Nanobody substitutions against a C_GCAxxG_C_C family protein

The target was a C_GCAxxG_C_C family probable redox protein from unclassified Oscillospiraceae.

Target sequence: MDNDIVLNTKDLTTEQKGDFACSLRGQGCNCCQAVIMAFKDELGMSEQDIKRTGAAFGCGMATMEATCGALVGAGIALGLLKYEDKPIRGNSKQLITDFKEMSKATSCKDLKGIDTGVMLTPCEDCMKNAVKALAAQL

Starting nanobody, numbered sequentially along the chain: QVQLQESGGGLVQPGGSLRLSCAASGSSGILMLMGWYRQAPGKQRELVAAITYFGVTYYADSVKGRFTISRDNAKNTVYLQMNSLKPEDTAVYYCTAIDWDGSALYWGQGTQVTVSS

Predicted structure:
Amino acid sequence: MDNDIVLNTKDLTTEQKGDFACSLRGQGCNCCQAVIMAFKDELGMSEQDIKRTGAAFGCGMATMEATCGALVGAGIALGLLKYEDKPIRGNSKQLITDFKEMSKATSCKDLKGIDTGVMLTPCEDCMKNAVKALAAQL
Amino acid sequence: QVQLQESGGGLVQPGGSLRLSCAASGSSGILMLMGWYRQAPGKQRELVAAITYFGVTYYADSVKGRFTISRDNAKNTVYLQMNSLKPEDTAVYYCTAIDWDGSALYWGQGTQVTVSS
């Protein structure tokens, strides 16, 4: 019906943020953009700035060899929310560890099973897992 | 759902060439990946070659320099040019694809390639 008058991501549960991110994949967002967008109001970022920020990280940076775009998006948001002029290596390590536990790999090619012919985690679940891993640190 | 139809298999002498084709239908968008795997009797299915929408290619070491993968994005079709064929290339060759949304790895029914004198 009319479900888009005003969306404030601060009002979404973690599960709802994951569902919201997944809904954006058919609306012109890659996985990186979608995950960042699920935290847009926590970040205080415009949708256009989020799209620009995540634009390069879709499909494992177009090669499928690079880090899952959903995980990259969560890492970008983590930095923007937690960095206070000191390294956040502990937060970063926890993020990728949690994501890998849920998703079984971290690169696009491994998640999609290029080498093995067996998909480990579809993109929808990668976005949900990235959202969960980030939200657990907030 | 994505459906994949292979063609171009057959019997060929060692040193010969074959060109495999695979057409995809049923996708509402760009296929993120298209590729070929093969399975010989009694062996595990193995990657032969894959190509992303943007043209990044992957090859098994055993076929580098002999096989070339390409795709026509407008037709959602992937090709495998197989040159200098060897008896060890004998297998069922399966076309694969990942749809635009990364939801699943889809498989064709397979086409037999036999390299024998």

All structures and binding changes described here are computational predictions, not experimental observations.

1. The first round combined Y58K in CDR2 with S103G in CDR3. Binder Y58 hydrogen-bonded to the backbone of target T63 and lay against E65 and K109, while binder S103 grazed target M119 and P122. The pair was predicted to diminish binding sharply and was dropped. No reliable bound arrangement emerged. Losing the aromatic ring was a plausible cause, but neither substitution was isolated.

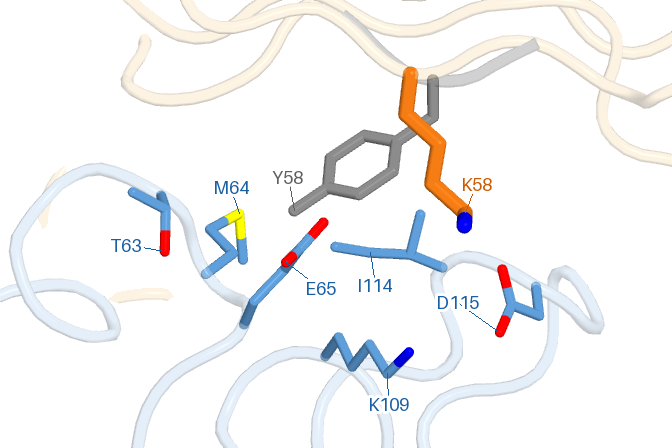
Y58K near target T63, E65 and K109, with the old side chain gray, the new one orange and target residues blue. In every panel, a dashed line is a polar contact in that particular model; the discussion ignores those that don't recur across predictions.

2. F54V shrank a CDR2 side chain that rested on target A62. The predicted effect was strongly positive, and this design became the incumbent. Valine kept the contact, while binder Y53 gained packing with target C59 and A62, and binder Y58 with target I114. The smaller residue probably let the loop settle closer.

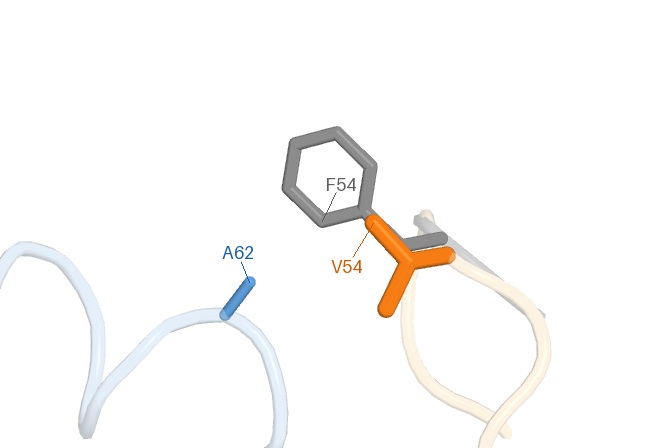
F54V beside target A62.

3. I98Q and L105T made two CDR3 positions polar. The isoleucine had contacted target K112 and M119, and the leucine target G117. The variant underperformed the incumbent badly in silico. It could not be placed convincingly, suggesting that this patch needed nonpolar cover from at least one of the two positions.

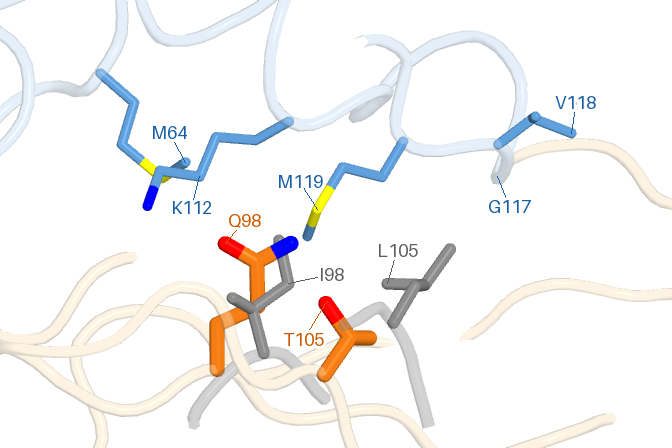
I98Q and L105T with target K112, G117 and M119.

4. D101N removed the charge from a CDR3 residue that only brushed target R25 and C123. It was predicted to be neutral and was not kept. Asparagine stayed just as peripheral, so the charge apparently contributed little despite the nearby arginine.

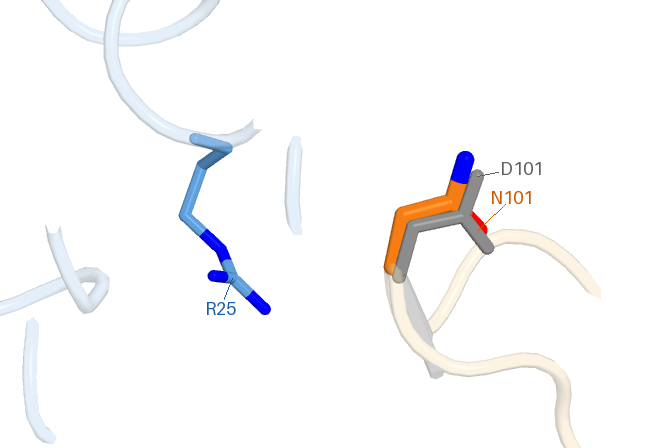
D101N next to target R25.

5. Y53I replaced the CDR2 ring lying against target C59 and A62. Predicted binding hardly moved, and the incumbent stayed. Isoleucine made only glancing contact with A62, which suggested that the tyrosine's packing was dispensable.

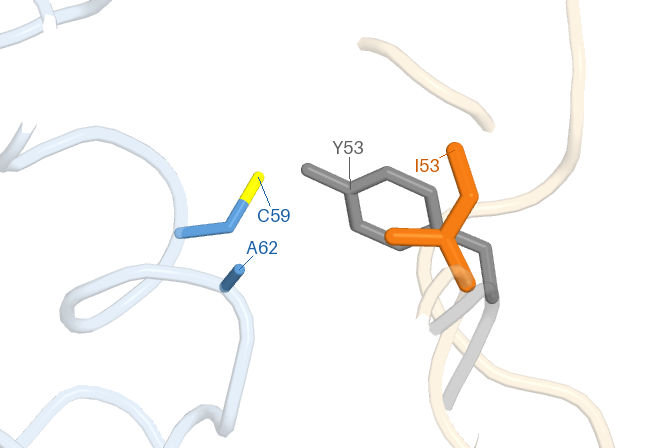
Y53I with target C59 and A62.

6. Y53V exchanged the same tyrosine, in contact with target C59 and A62, for a still smaller residue. The predicted effect was neutral, so tyrosine was retained. Valine had no consistent partner on the target, further evidence that this position carried little of the interface.

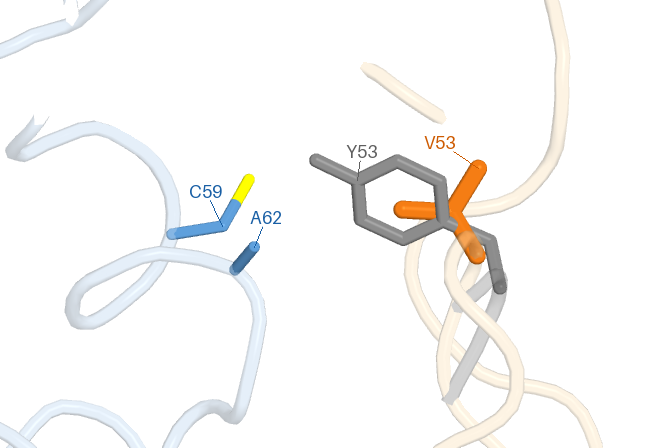
Y53V with target C59 and A62.

7. This round paired V56G in CDR2 with W100N in CDR3. The valine sat against target T63, and the tryptophan leaned on target R25 while hydrogen-bonding to it through its own backbone. Together they were predicted to be highly deleterious and were discarded. The complex was left poorly defined, perhaps through loss of nonpolar surface in either loop or both.

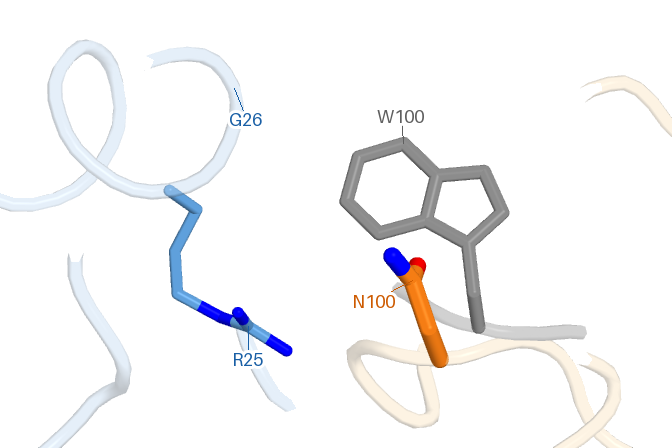
W100N near target R25 and G26, with the variant superimposed on the earlier design's pose.

8. L33F enlarged a CDR1 residue nestled against target M64 and I114. The predicted effect was negative, and leucine stayed. Phenylalanine reached the same partners, but binder Y58 lost its packing with target I114 and gained a hydrogen bond to E65. The ring may have fitted this shared hydrophobic patch less well than leucine did.

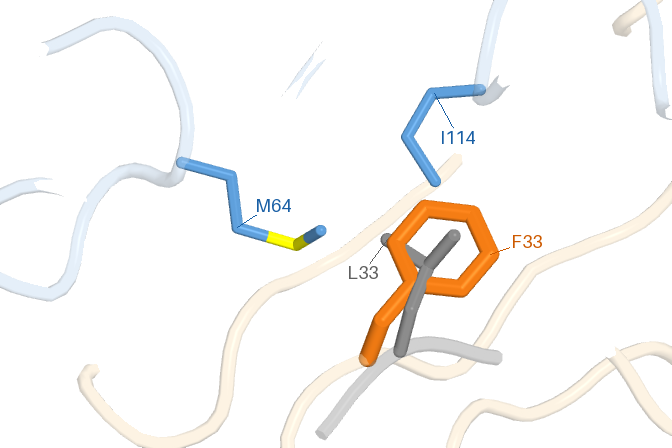
L33F beside target M64 and I114.

9. A50H put a histidine in CDR2 where alanine just reached target I114. It was predicted to diminish binding greatly and was rejected. Histidine pressed against I114, but binder Y58 lost its hydrogen bond to target T63 and its contact with E65. Binder T52 traded packing on target M64 for a hydrogen bond to the A62 backbone. The added bulk probably displaced its neighbors.

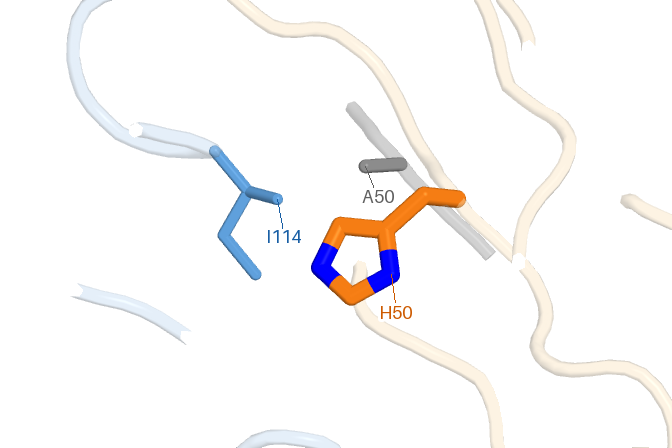
A50H next to target I114.

10. T52N altered a CDR2 threonine that touched target T63 and M64. This variant underperformed by a wide margin in silico, leaving the incumbent in place. Asparagine hydrogen-bonded to the backbone of target A62, but the threonine's packing vanished. Binder Y53 and V54 also came off target A62, and binder V56 off target T63. The new bond apparently could not replace a snugly seated loop.

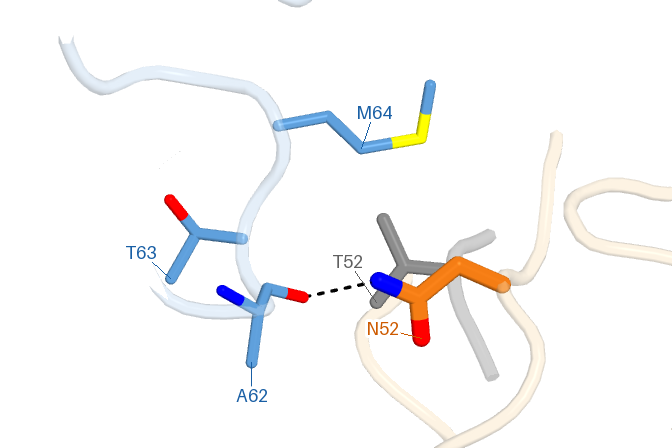
T52N with target A62, T63 and M64.

11. Y58I put a branched aliphatic residue in place of the tyrosine that bonded to the target T63 backbone and spanned E65, K109 and I114. The predicted effect was strongly negative, so tyrosine remained. Isoleucine merely skimmed K109 and I114, and binder I98 lost target M119. Hydrophobicity without a ring's reach seemed insufficient.

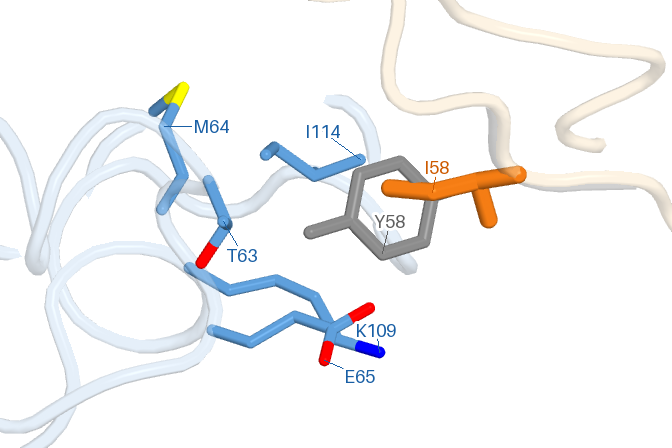
Y58I among target T63, E65, K109 and I114.

12. Y58G removed that side chain altogether from its site beside target T63, E65, K109 and I114. It was predicted to be severely deleterious and was not adopted. No dependable binding mode was found, consistent with the ring serving as an anchor.

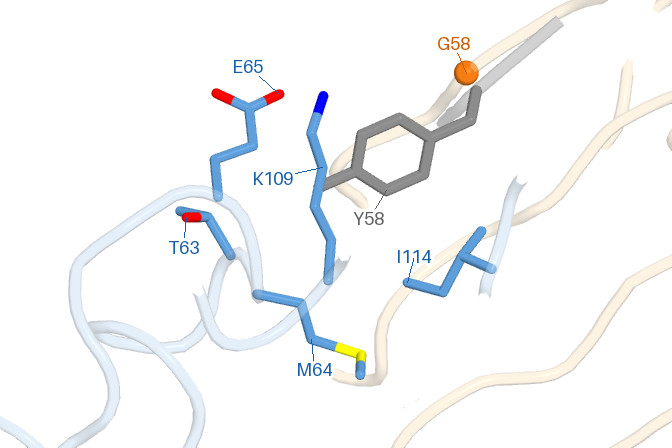
Y58G among target T63, E65, K109 and I114.

13. Y53S and Y58E replaced two tyrosines, the first contacting target C59 and A62, the second target T63, E65, K109 and I114. The pair was predicted to diminish binding steeply and was set aside. Serine made no lasting contact. Glutamate formed a salt bridge with target K109 but sat near the acidic E65 and D115. Repulsion and the missing ring at binder position 58 were the likelier causes, since position 53 had tolerated other substitutions.

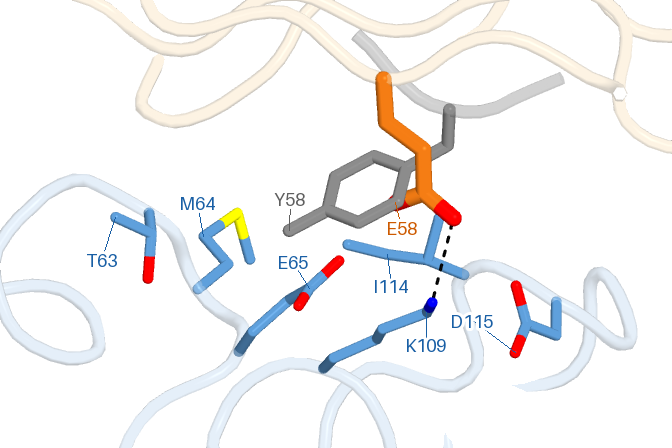
Y58E near target E65, K109 and D115.

14. S103N lengthened the CDR3 serine that lightly touched target M119 and P122. It was predicted to boost binding and joined F54V in the incumbent. Asparagine lay against target P122 and E124 and hydrogen-bonded to the backbone of C123 and E124. Its amide probably reached main-chain groups at the start of this helix that serine could not.

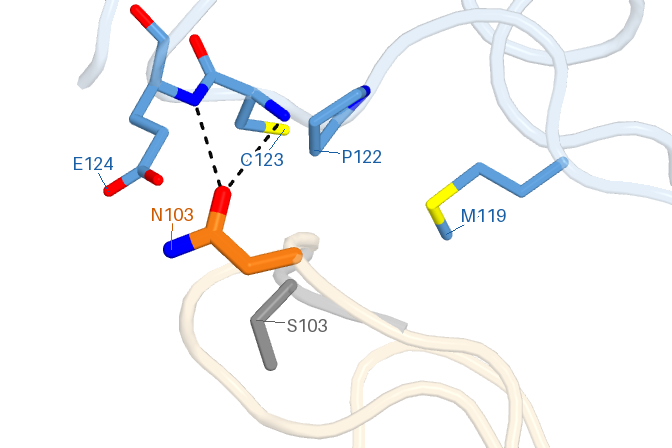
S103N with target M119, P122, C123 and E124.

15. G102A added a methyl group to the CDR3 glycine whose backbone hydrogen-bonded to that of target C123. The variant underperformed in silico, and glycine was kept. Alanine preserved the bond and gained contact with target K112, while binder Y53 lost target A62. These contacts did not clearly explain the result, though the turn may have favored glycine's backbone freedom.

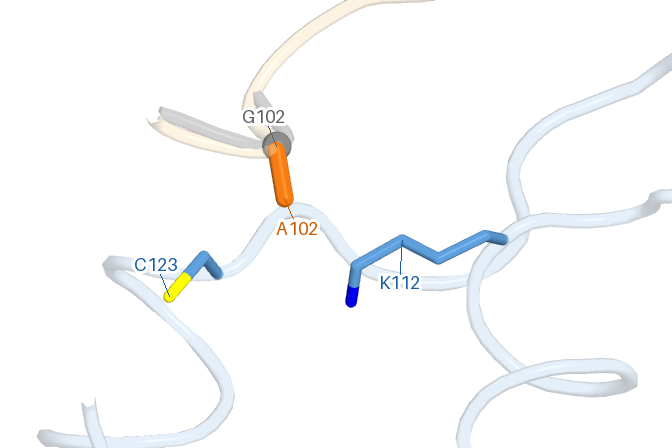
G102A near target K112 and C123.

16. L33P substituted proline for the leucine resting on target M64 and I114. The predicted effect was large and negative, so the incumbent stood. The variant had no trustworthy placement on the target. Proline probably lacked leucine's fit to the patch and may also have distorted the backbone.

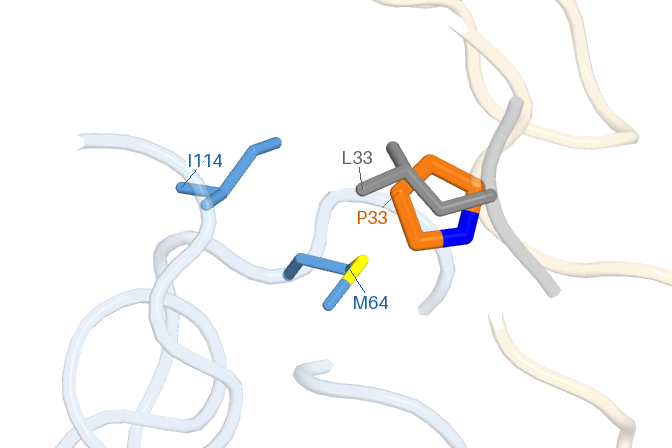
L33P beside target M64 and I114.

17. M32E in CDR1 came together with Y58W. In the incumbent, the methionine contacted target C59 and M64, while the tyrosine bonded to the target T63 backbone and lay against K109 and I114. The pair was predicted to be beneficial, and both were carried forward. Glutamate kept only C59, and tryptophan covered target E65, K109 and I114 without the hydrogen bond. Binder V56, W100 and L105 gained target E65, G26 and V118, respectively, while binder T52 lost target T63 and binder Y53 lost target C59 and A62. A broad aromatic face at position 58 seemed to matter more than the hydroxyl, but neither substitution could be credited alone.

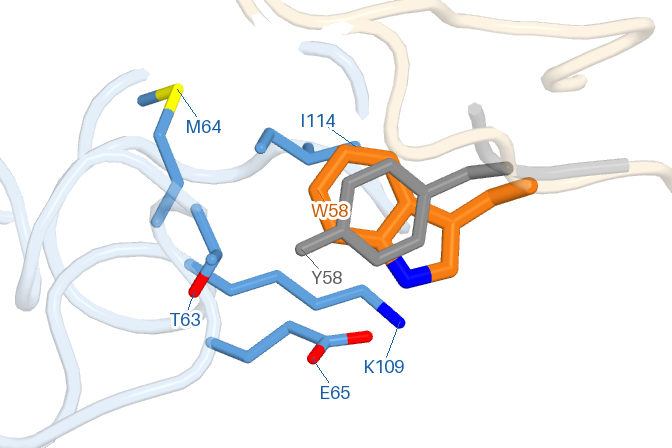
Y58W among target T63, E65, K109 and I114.

18. D101T changed the aspartate at the fringe of target R25 and C123. The variant performed about like the incumbent in silico and was not retained. Threonine made the same faint contacts, again suggesting that this side chain mattered little.

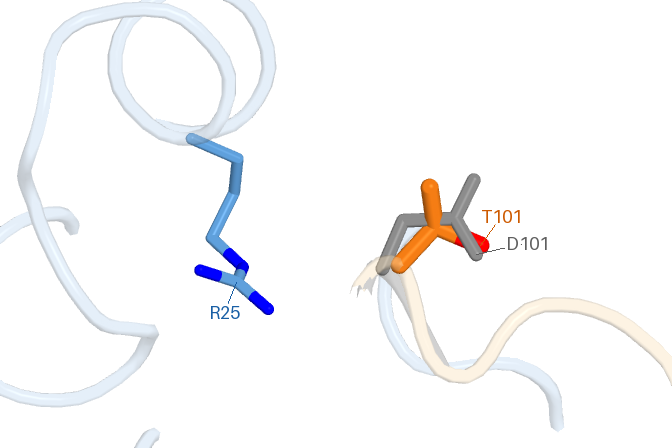
D101T next to target R25.

The best design came from round 17 and carried M32E, F54V, Y58W and S103N. It far outperformed the starting nanobody in silico, and its interface was predicted with confidence.

Final sequence: QVQLQESGGGLVQPGGSLRLSCAASGSSGILELMGWYRQAPGKQRELVAAITYVGVTWYADSVKGRFTISRDNAKNTVYLQMNSLKPEDTAVYYCTAIDWDGNALYWGQGTQVTVSS

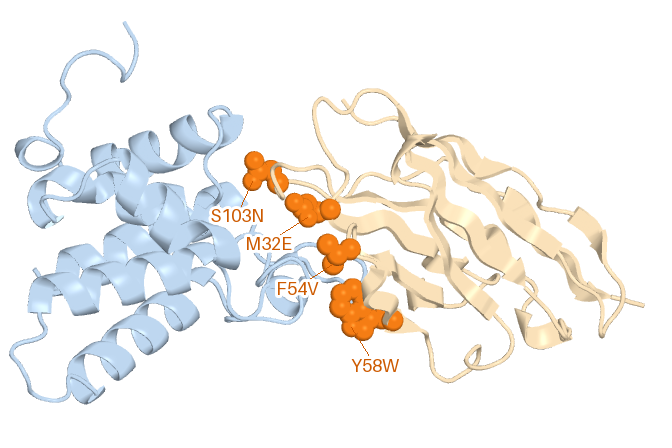
The whole final complex, with the target pale blue, the binder pale orange and the side chains that differ from the start shown as orange spheres.

Overall, the predictions favored a closely seated CDR2. That meant a large aromatic residue at binder position 58 over target E65, K109 and I114, along with compact side chains nearby: alanine at 50, threonine at 52 against target M64, and valine at 54 against target A62. In CDR1, leucine at 33 suited the hydrophobic patch of target M64 and I114. Glutamate at 32 was accepted, but only tested alongside W58. Framework Y37 and W107 contacted target G117 and were never varied.

In CDR3, the predictions favored glycine at 102 and asparagine at 103, both hydrogen-bonding to the target backbone around C123. Nonpolar packing from binder I98, W100 and L105, and from V56 in CDR2, also looked worth keeping, although these were changed only in pairs. Binder positions 53 and 101 tolerated the single substitutions tried. The changes to avoid, as modelled, were a nonaromatic residue at 58, extra bulk at 33, 50, 52, 54 or 102, proline at 33, and new polar contacts gained at the cost of existing packing.